# Side-chain preferences of a minibinder against a bacterial SCP orthologue domain

The binder covers a surface of the bacterial SCP orthologue domain-containing protein in which strands and a proline-containing turn lie beside arginines from the helices and the N-terminal loop. It is an 86-residue minibinder that meets this surface mainly through helices 4 and 5 and the loop between them.

Target sequence: MARRRITHQDGRAAVQAWTAGHTDRGSIATAVRYLLEELSDRVPGGAVEVRVPPFGVTQCMTGVAHCRGTPPNVVELSPTAWLEVATGASSWEQAQREGRISSSGTRADLSPVLPL

Starting binder sequence: GPKEALIAALENAPEPEINRANLAYFATLRFKELVELLKEVSDDSDEIETIEETHEEGDVSDYAIFHLAAGIIKEAGYEKILKVLR

All structures and binding effects described here are predictions, not experimental findings. Each trial mutates the current lead, initially the starting design, and is judged against it.

## 1. D59S/Y63Q

Against the target, the D59S/Y63Q form is predicted to perform better than the starting design. In the binder's loop, D59 rests on target M1 and hydrogen bonds to the backbone of M1 and A2. Serine gives up these contacts but keeps a backbone hydrogen bond to target Q59. On helix 5, position 63 only grazes target R51 as either residue, while binder E47 and A64 gain packing on target F55 and R51, respectively. Neither mutation can be credited alone, and both are carried forward.

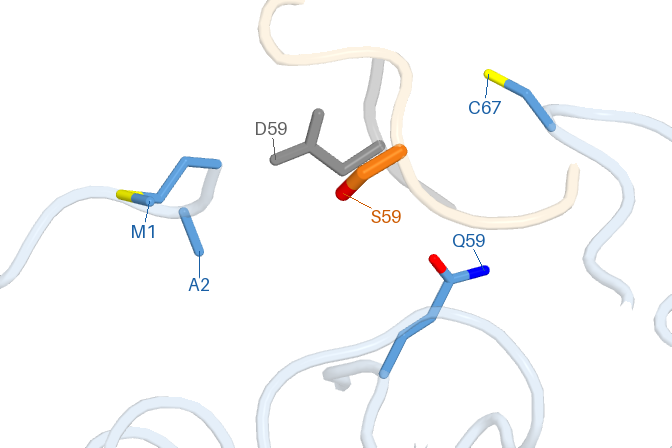
D59S beside target M1, A2 and Q59, with the old side chain in gray, the new one in orange and target residues in blue. Dashes in these pictures mark polar contacts in a single prediction; the text goes by what most predictions agree on, which may be fewer bonds.

## 2. S61F/A64W

The predicted grip of the S61F/A64W variant on the target loosens sharply. In the current lead, loop residue S61 hydrogen bonds to target E49 and R51, and A64 of helix 5 sits against target R51 and V57. The variant cannot be placed reliably, so its contacts are unknown. Two bulky rings may crowd a close-fitting region, and the pair is dropped.

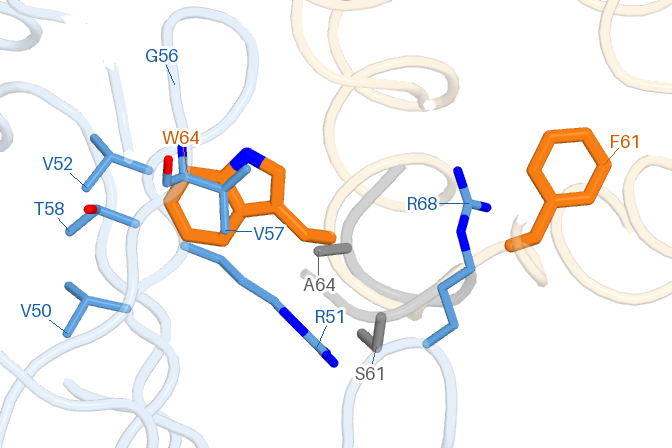
S61F/A64W laid onto the earlier design's pose, near target R51, V57 and R68.

## 3. H67M

H67M leaves the modelled hold on the target looser than that of the current lead. From helix 5, histidine lies against target R51 and E76 and hydrogen bonds to E76, whereas methionine merely brushes target P53 and E76. This charged patch probably suits a polar ring better than a flexible nonpolar chain, and H67 stays.

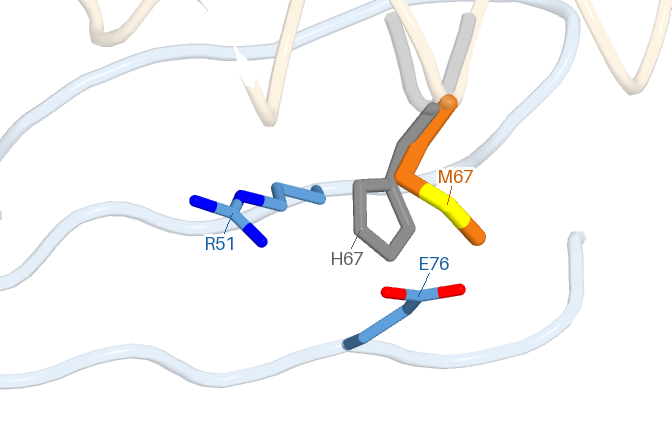
H67M with target R51 and E76.

## 4. T50F/S61Y

The T50F/S61Y form is predicted to perform on a par with the current lead. On helix 4, T50 scarcely reaches the target, while phenylalanine settles against target R5, R33, F55 and G56. In the binder's loop, Y61 exchanges serine's hydrogen bonds to target E49 and R51 for packing along target C67 to P71. A gain at one site may offset a loss at the other, but this trial cannot separate them. Neither mutation is retained.

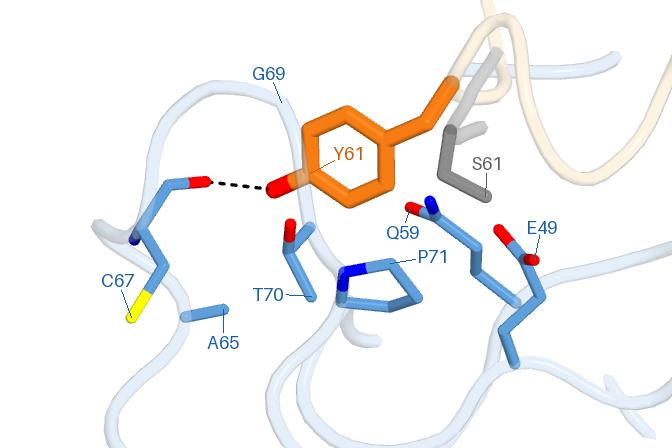
S61Y with target E49, C67, G69, T70 and P71.

## 5. T50E/L68E

The computed grip of the T50E/L68E variant weakens greatly. In the current lead, L68 of helix 5 covers target P53, P54, G56 and V57, and T50 makes only marginal contact. No dependable bound arrangement emerges for the variant. Burying a carboxylate on that largely nonpolar patch is a plausible cost, although T50E may contribute, and both mutations are discarded.

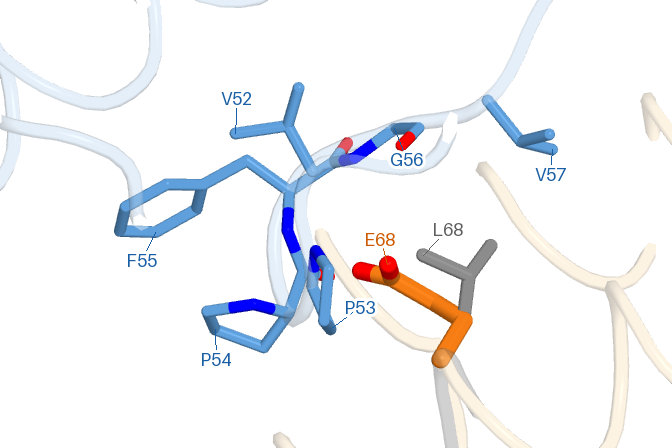
L68E laid onto the earlier design's pose, beside target V52 to V57.

## 6. E53W

E53W leaves the predicted hold on the target about as it was. On helix 4, E53 forms a salt bridge with target R5, whereas tryptophan lies against target R3 and R5. Binder E57 also loses its bridge to R5, but binder D46 gains one to target R33 and T50 gains a hydrogen bond to R5. These exchanges appear to balance, and the current lead stands.

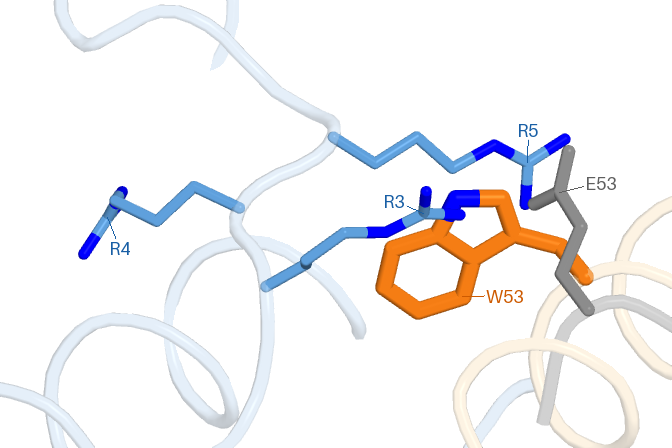
E53W with target R3, R4 and R5.

## 7. A64G

Against the target, the A64G form is predicted to outperform the current lead. Alanine on helix 5 rests against target R51 and V57, while glycine only skims these residues and target E49. No contact is gained elsewhere, so the contacts do not explain the improvement. Removing the methyl group might ease a tight approach between the helix and the target's strands. A64G is carried forward.

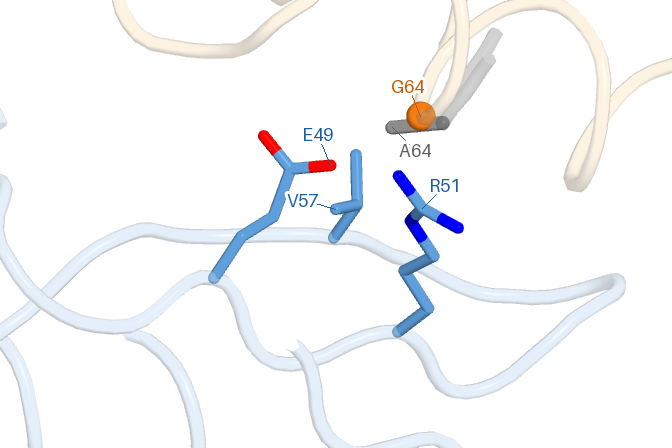
A64G with target E49, R51 and V57.

## 8. Q63R/L68M

The modelled grip of the Q63R/L68M variant neither tightens nor loosens appreciably. Arginine at binder position 63 remains at the fringe of target R51. Methionine keeps leucine's contacts and extends them to target V52 and F55. A flexible hydrophobic chain therefore seems acceptable at position 68, at least in this pairing, but the current lead is kept.

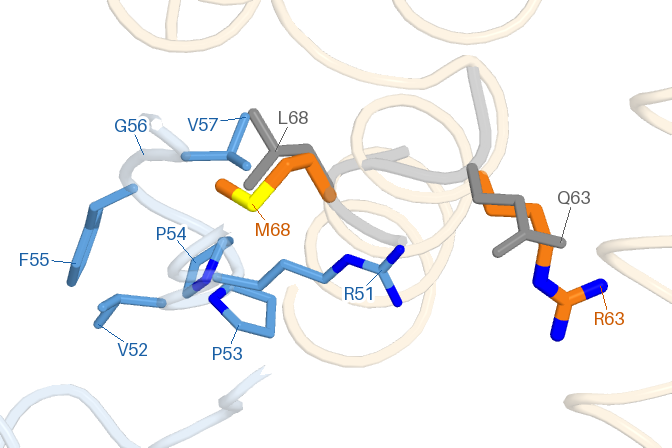
Q63R/L68M with target R51 to V57.

## 9. E75I

E75I leaves the predicted hold far looser than that of the current lead. Glutamate on helix 5 forms a salt bridge with target R25, which isoleucine replaces with packing against target R25 and P54. Nonpolar contact apparently cannot substitute for charge pairing at this arginine, and E75 is retained.

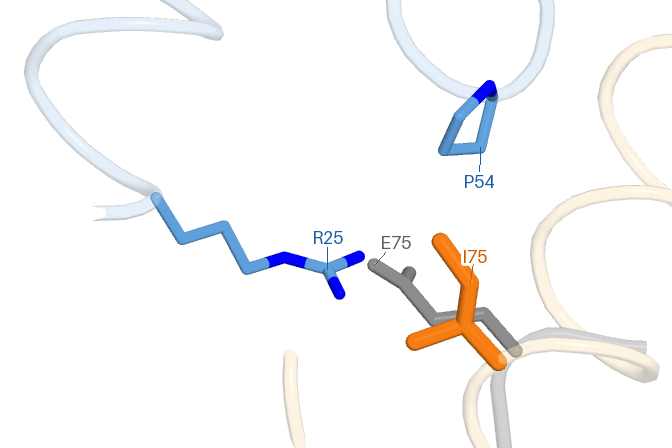
E75I with target R25 and P54.

## 10. E47M

The E47M form is computed to perform far worse than the current lead. E47 reaches from helix 4 to pair with target R25 and rest on target P54. Methionine keeps the proline contact and adds target F55, but the salt bridge goes, as does that between binder E57 and target R5. Together with trial 9, this suggests that R25 favors acidic partners from both helices. E47 stays.

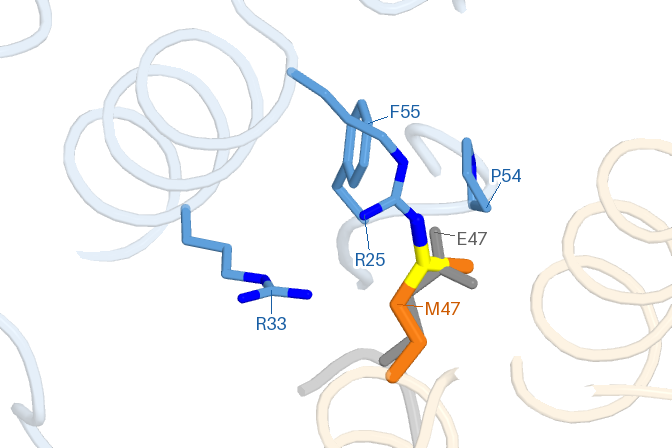
E47M with target R25, R33, P54 and F55.

## 11. I72W

The predicted grip of the I72W variant loosens. Isoleucine on helix 5 lies at the edge of target P54, and the much larger tryptophan still makes only glancing contact with target R25 and P54. Binder E47 even gains a salt bridge to target R33, so the contacts offer no clear reason for the decline. The mutation is dropped.

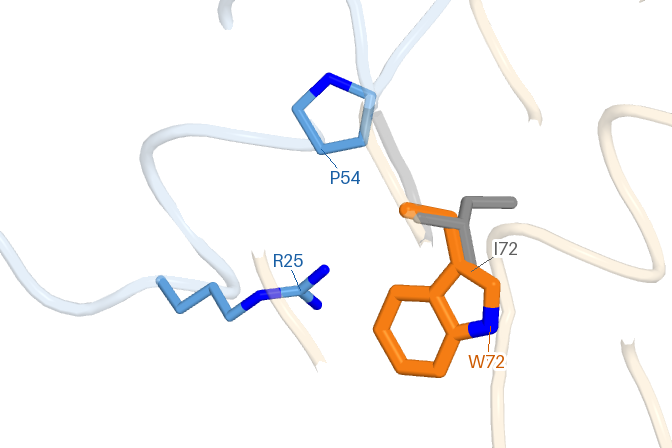
I72W with target R25 and P54.

## 12. T50Y

T50Y leaves the modelled hold on the target far tighter than that of the current lead. Threonine hardly reaches target R33 and F55, whereas tyrosine lies against R5, R33, F55 and G56 and hydrogen bonds to the backbone of target V57. Nearby, binder D46 gains a salt bridge to R33 and binder T54 a hydrogen bond to R5. The ring probably fills space that threonine leaves empty, with the hydroxyl anchoring its tip. T50Y joins the current lead.

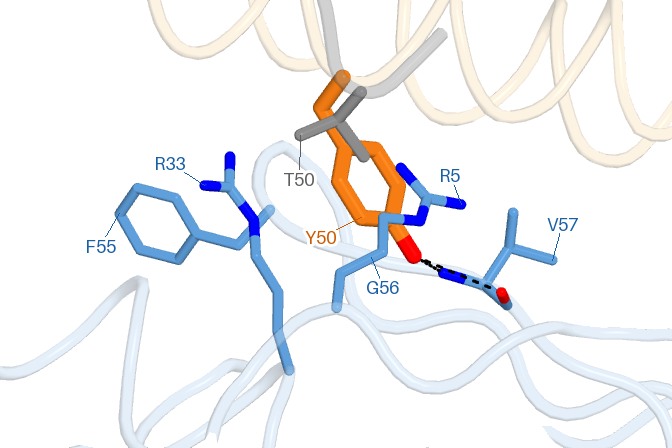
T50Y with target R5, R33, F55, G56 and V57.

## 13. Y50F

Against the target, the Y50F form is predicted to perform worse than the current lead. Phenylalanine preserves the packing on target R5, R33, F55 and G56 but cannot hydrogen bond to the backbone of target V57. Binder E75 also loses its contact with target P54. Since the two side chains differ only by a hydroxyl, its hydrogen bond likely supplies part of tyrosine's advantage. Y50 is kept.

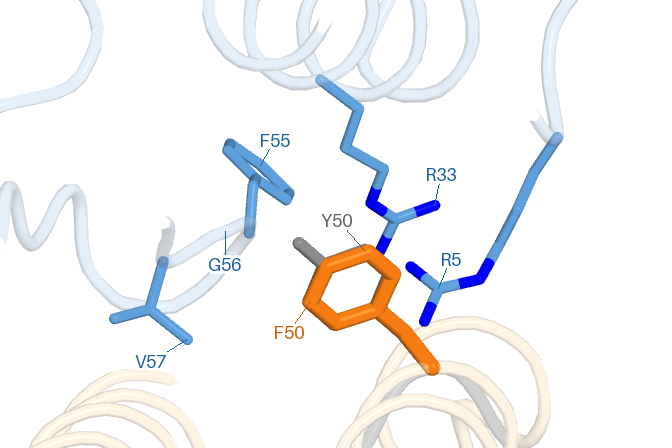
Y50F with target R5, R33, F55, G56 and V57.

## 14. L68Q

The computed grip of the L68Q variant slackens. Glutamine still meets target P54 and G56 and adds a hydrogen bond to the backbone of target F55, but it gives up leucine's packing on P53 and V57. Contacts around binder Y50 shift as well. The new polar bond seems not to repay the loss of hydrophobic coverage, and L68 remains.

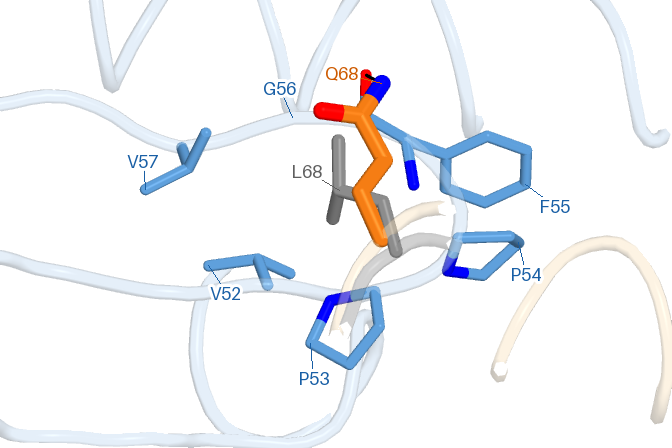
L68Q with target V52 to V57.

## 15. E57Y/L68F

E57Y/L68F leaves the predicted hold much looser than that of the current lead. On helix 4, E57 touches target A2, hydrogen bonds to the backbone of target R3 and pairs with target R5, while tyrosine engages only R3. Binder F68 meets target P54, F55 and G56 but loses P53 and V57. The lost charge, the fit of the rigid ring at position 68, or both could be responsible. Neither mutation is kept.

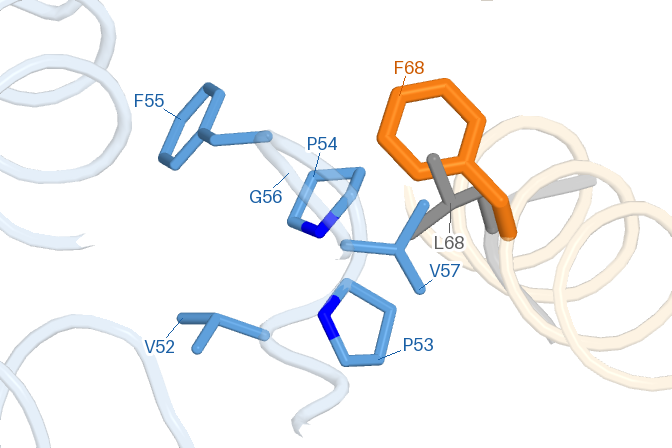
L68F with target V52 to V57.

## 16. T54E/S61G

The T54E/S61G form is expected to perform worse than the current lead. On helix 4, E54 turns threonine's hydrogen bond with target R5 into a salt bridge, while binder Y50 loses its packing on that arginine. Glycine forfeits serine's hydrogen bonds to target E49 and its contact with target P71. A less well anchored loop is a reasonable explanation, though the two effects are not separated. The pair is set aside.

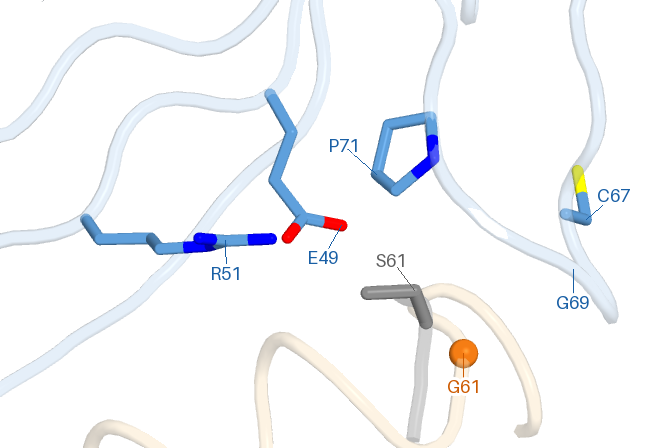
S61G with target E49, R51 and P71.

## 17. S61Y

The modelled grip of the S61Y variant loosens. Tyrosine keeps the backbone hydrogen bond to target E49 and spreads over target H66, C67, G69, P71 and P72, but serine's side-chain hydrogen bond to E49 disappears. That small polar contact appears to be worth more than broad packing on the target's loop, which fits the possible offset in trial 4. S61 is retained.

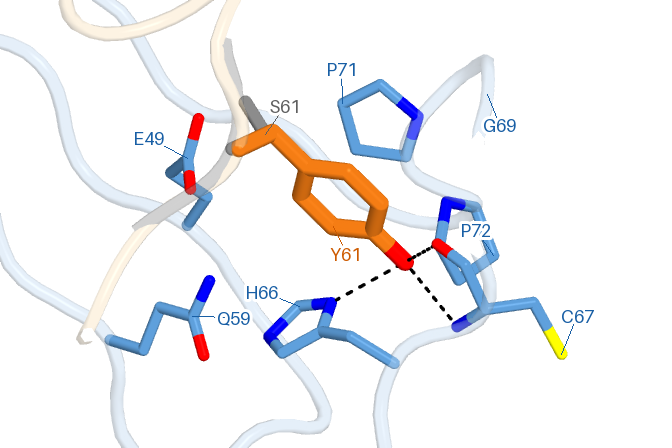
S61Y with target E49, H66, C67, G69, P71 and P72.

## 18. E53D/L68F

E53D/L68F leaves the computed hold far weaker than that of the current lead. Aspartate preserves the salt bridge to target R5, whereas binder F68 again gains target F55 at the expense of P53 and V57. The bridge from binder D46 to target R33 is also lost. Two large declines sharing L68F cast suspicion on the ring, although it is not tested alone. Both mutations are dropped.

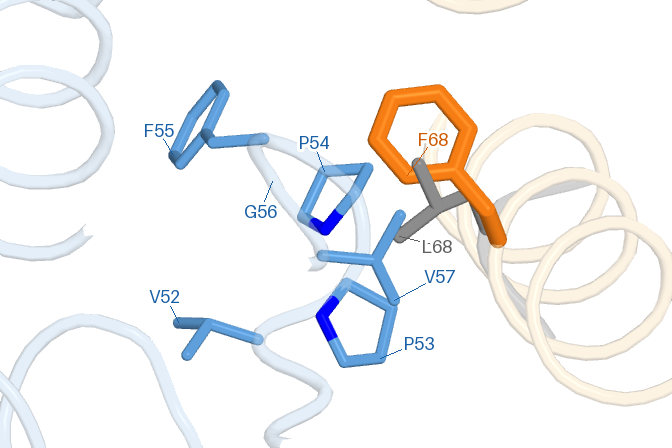
L68F with target P53, P54, F55, G56 and V57.

## 19. Q63E

Against the target, the Q63E form is predicted to perform on a par with the current lead. Glutamine on helix 5 only brushes target R51, while glutamate lies against it and forms a salt bridge. The cost of stripping water from the two charges may cancel their attraction, and the current lead is unchanged.

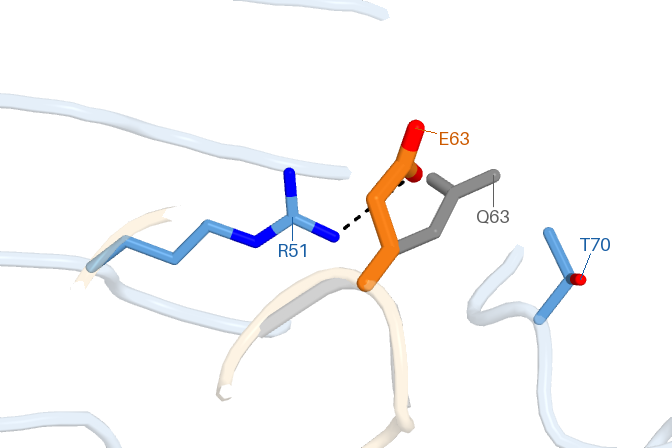
Q63E with target R51 and T70.

## The best design and the preferences of the target

The best design of the series is the variant from trial 12. It carries T50Y/D59S/Y63Q/A64G and is predicted to perform far better than the starting design, with a confidently modelled interface.

Final binder sequence: GPKEALIAALENAPEPEINRANLAYFATLRFKELVELLKEVSDDSDEIEYIEETHEEGSVSDQGIFHLAAGIIKEAGYEKILKVLR

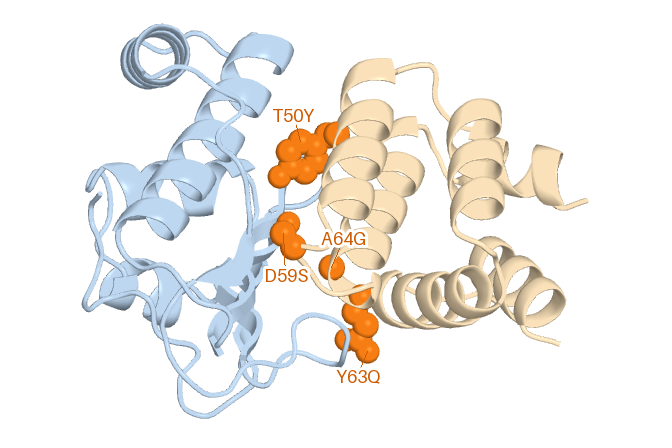
The whole final complex, with the target in pale blue, the binder in pale orange and the side chains that differ from the start as orange spheres.

The predictions favor a binder that covers target P53 to V57 from both helices. Binder position 50 is best served by tyrosine, whose ring lies against target R5, R33 and F55 while its hydroxyl reaches the backbone of V57. Position 68 favors leucine and appears to tolerate methionine. Glutamine there is predicted to weaken binding, as are the paired mutations that include glutamate or phenylalanine.

Around this center, the predictions favor specific polar partners: binder E47 and E75 for target R25, binder H67 for target R51 and E76, and binder S61 for target E49. Glycine is preferred to alanine at binder position 64, while positions 53 and 63 seem more permissive, and the benefit of S59 and Q63 is seen only as a pair. The predictions argue against adding bulk at positions 61 and 72, and most strongly against trading either of those glutamates at target R25 for hydrophobic contact.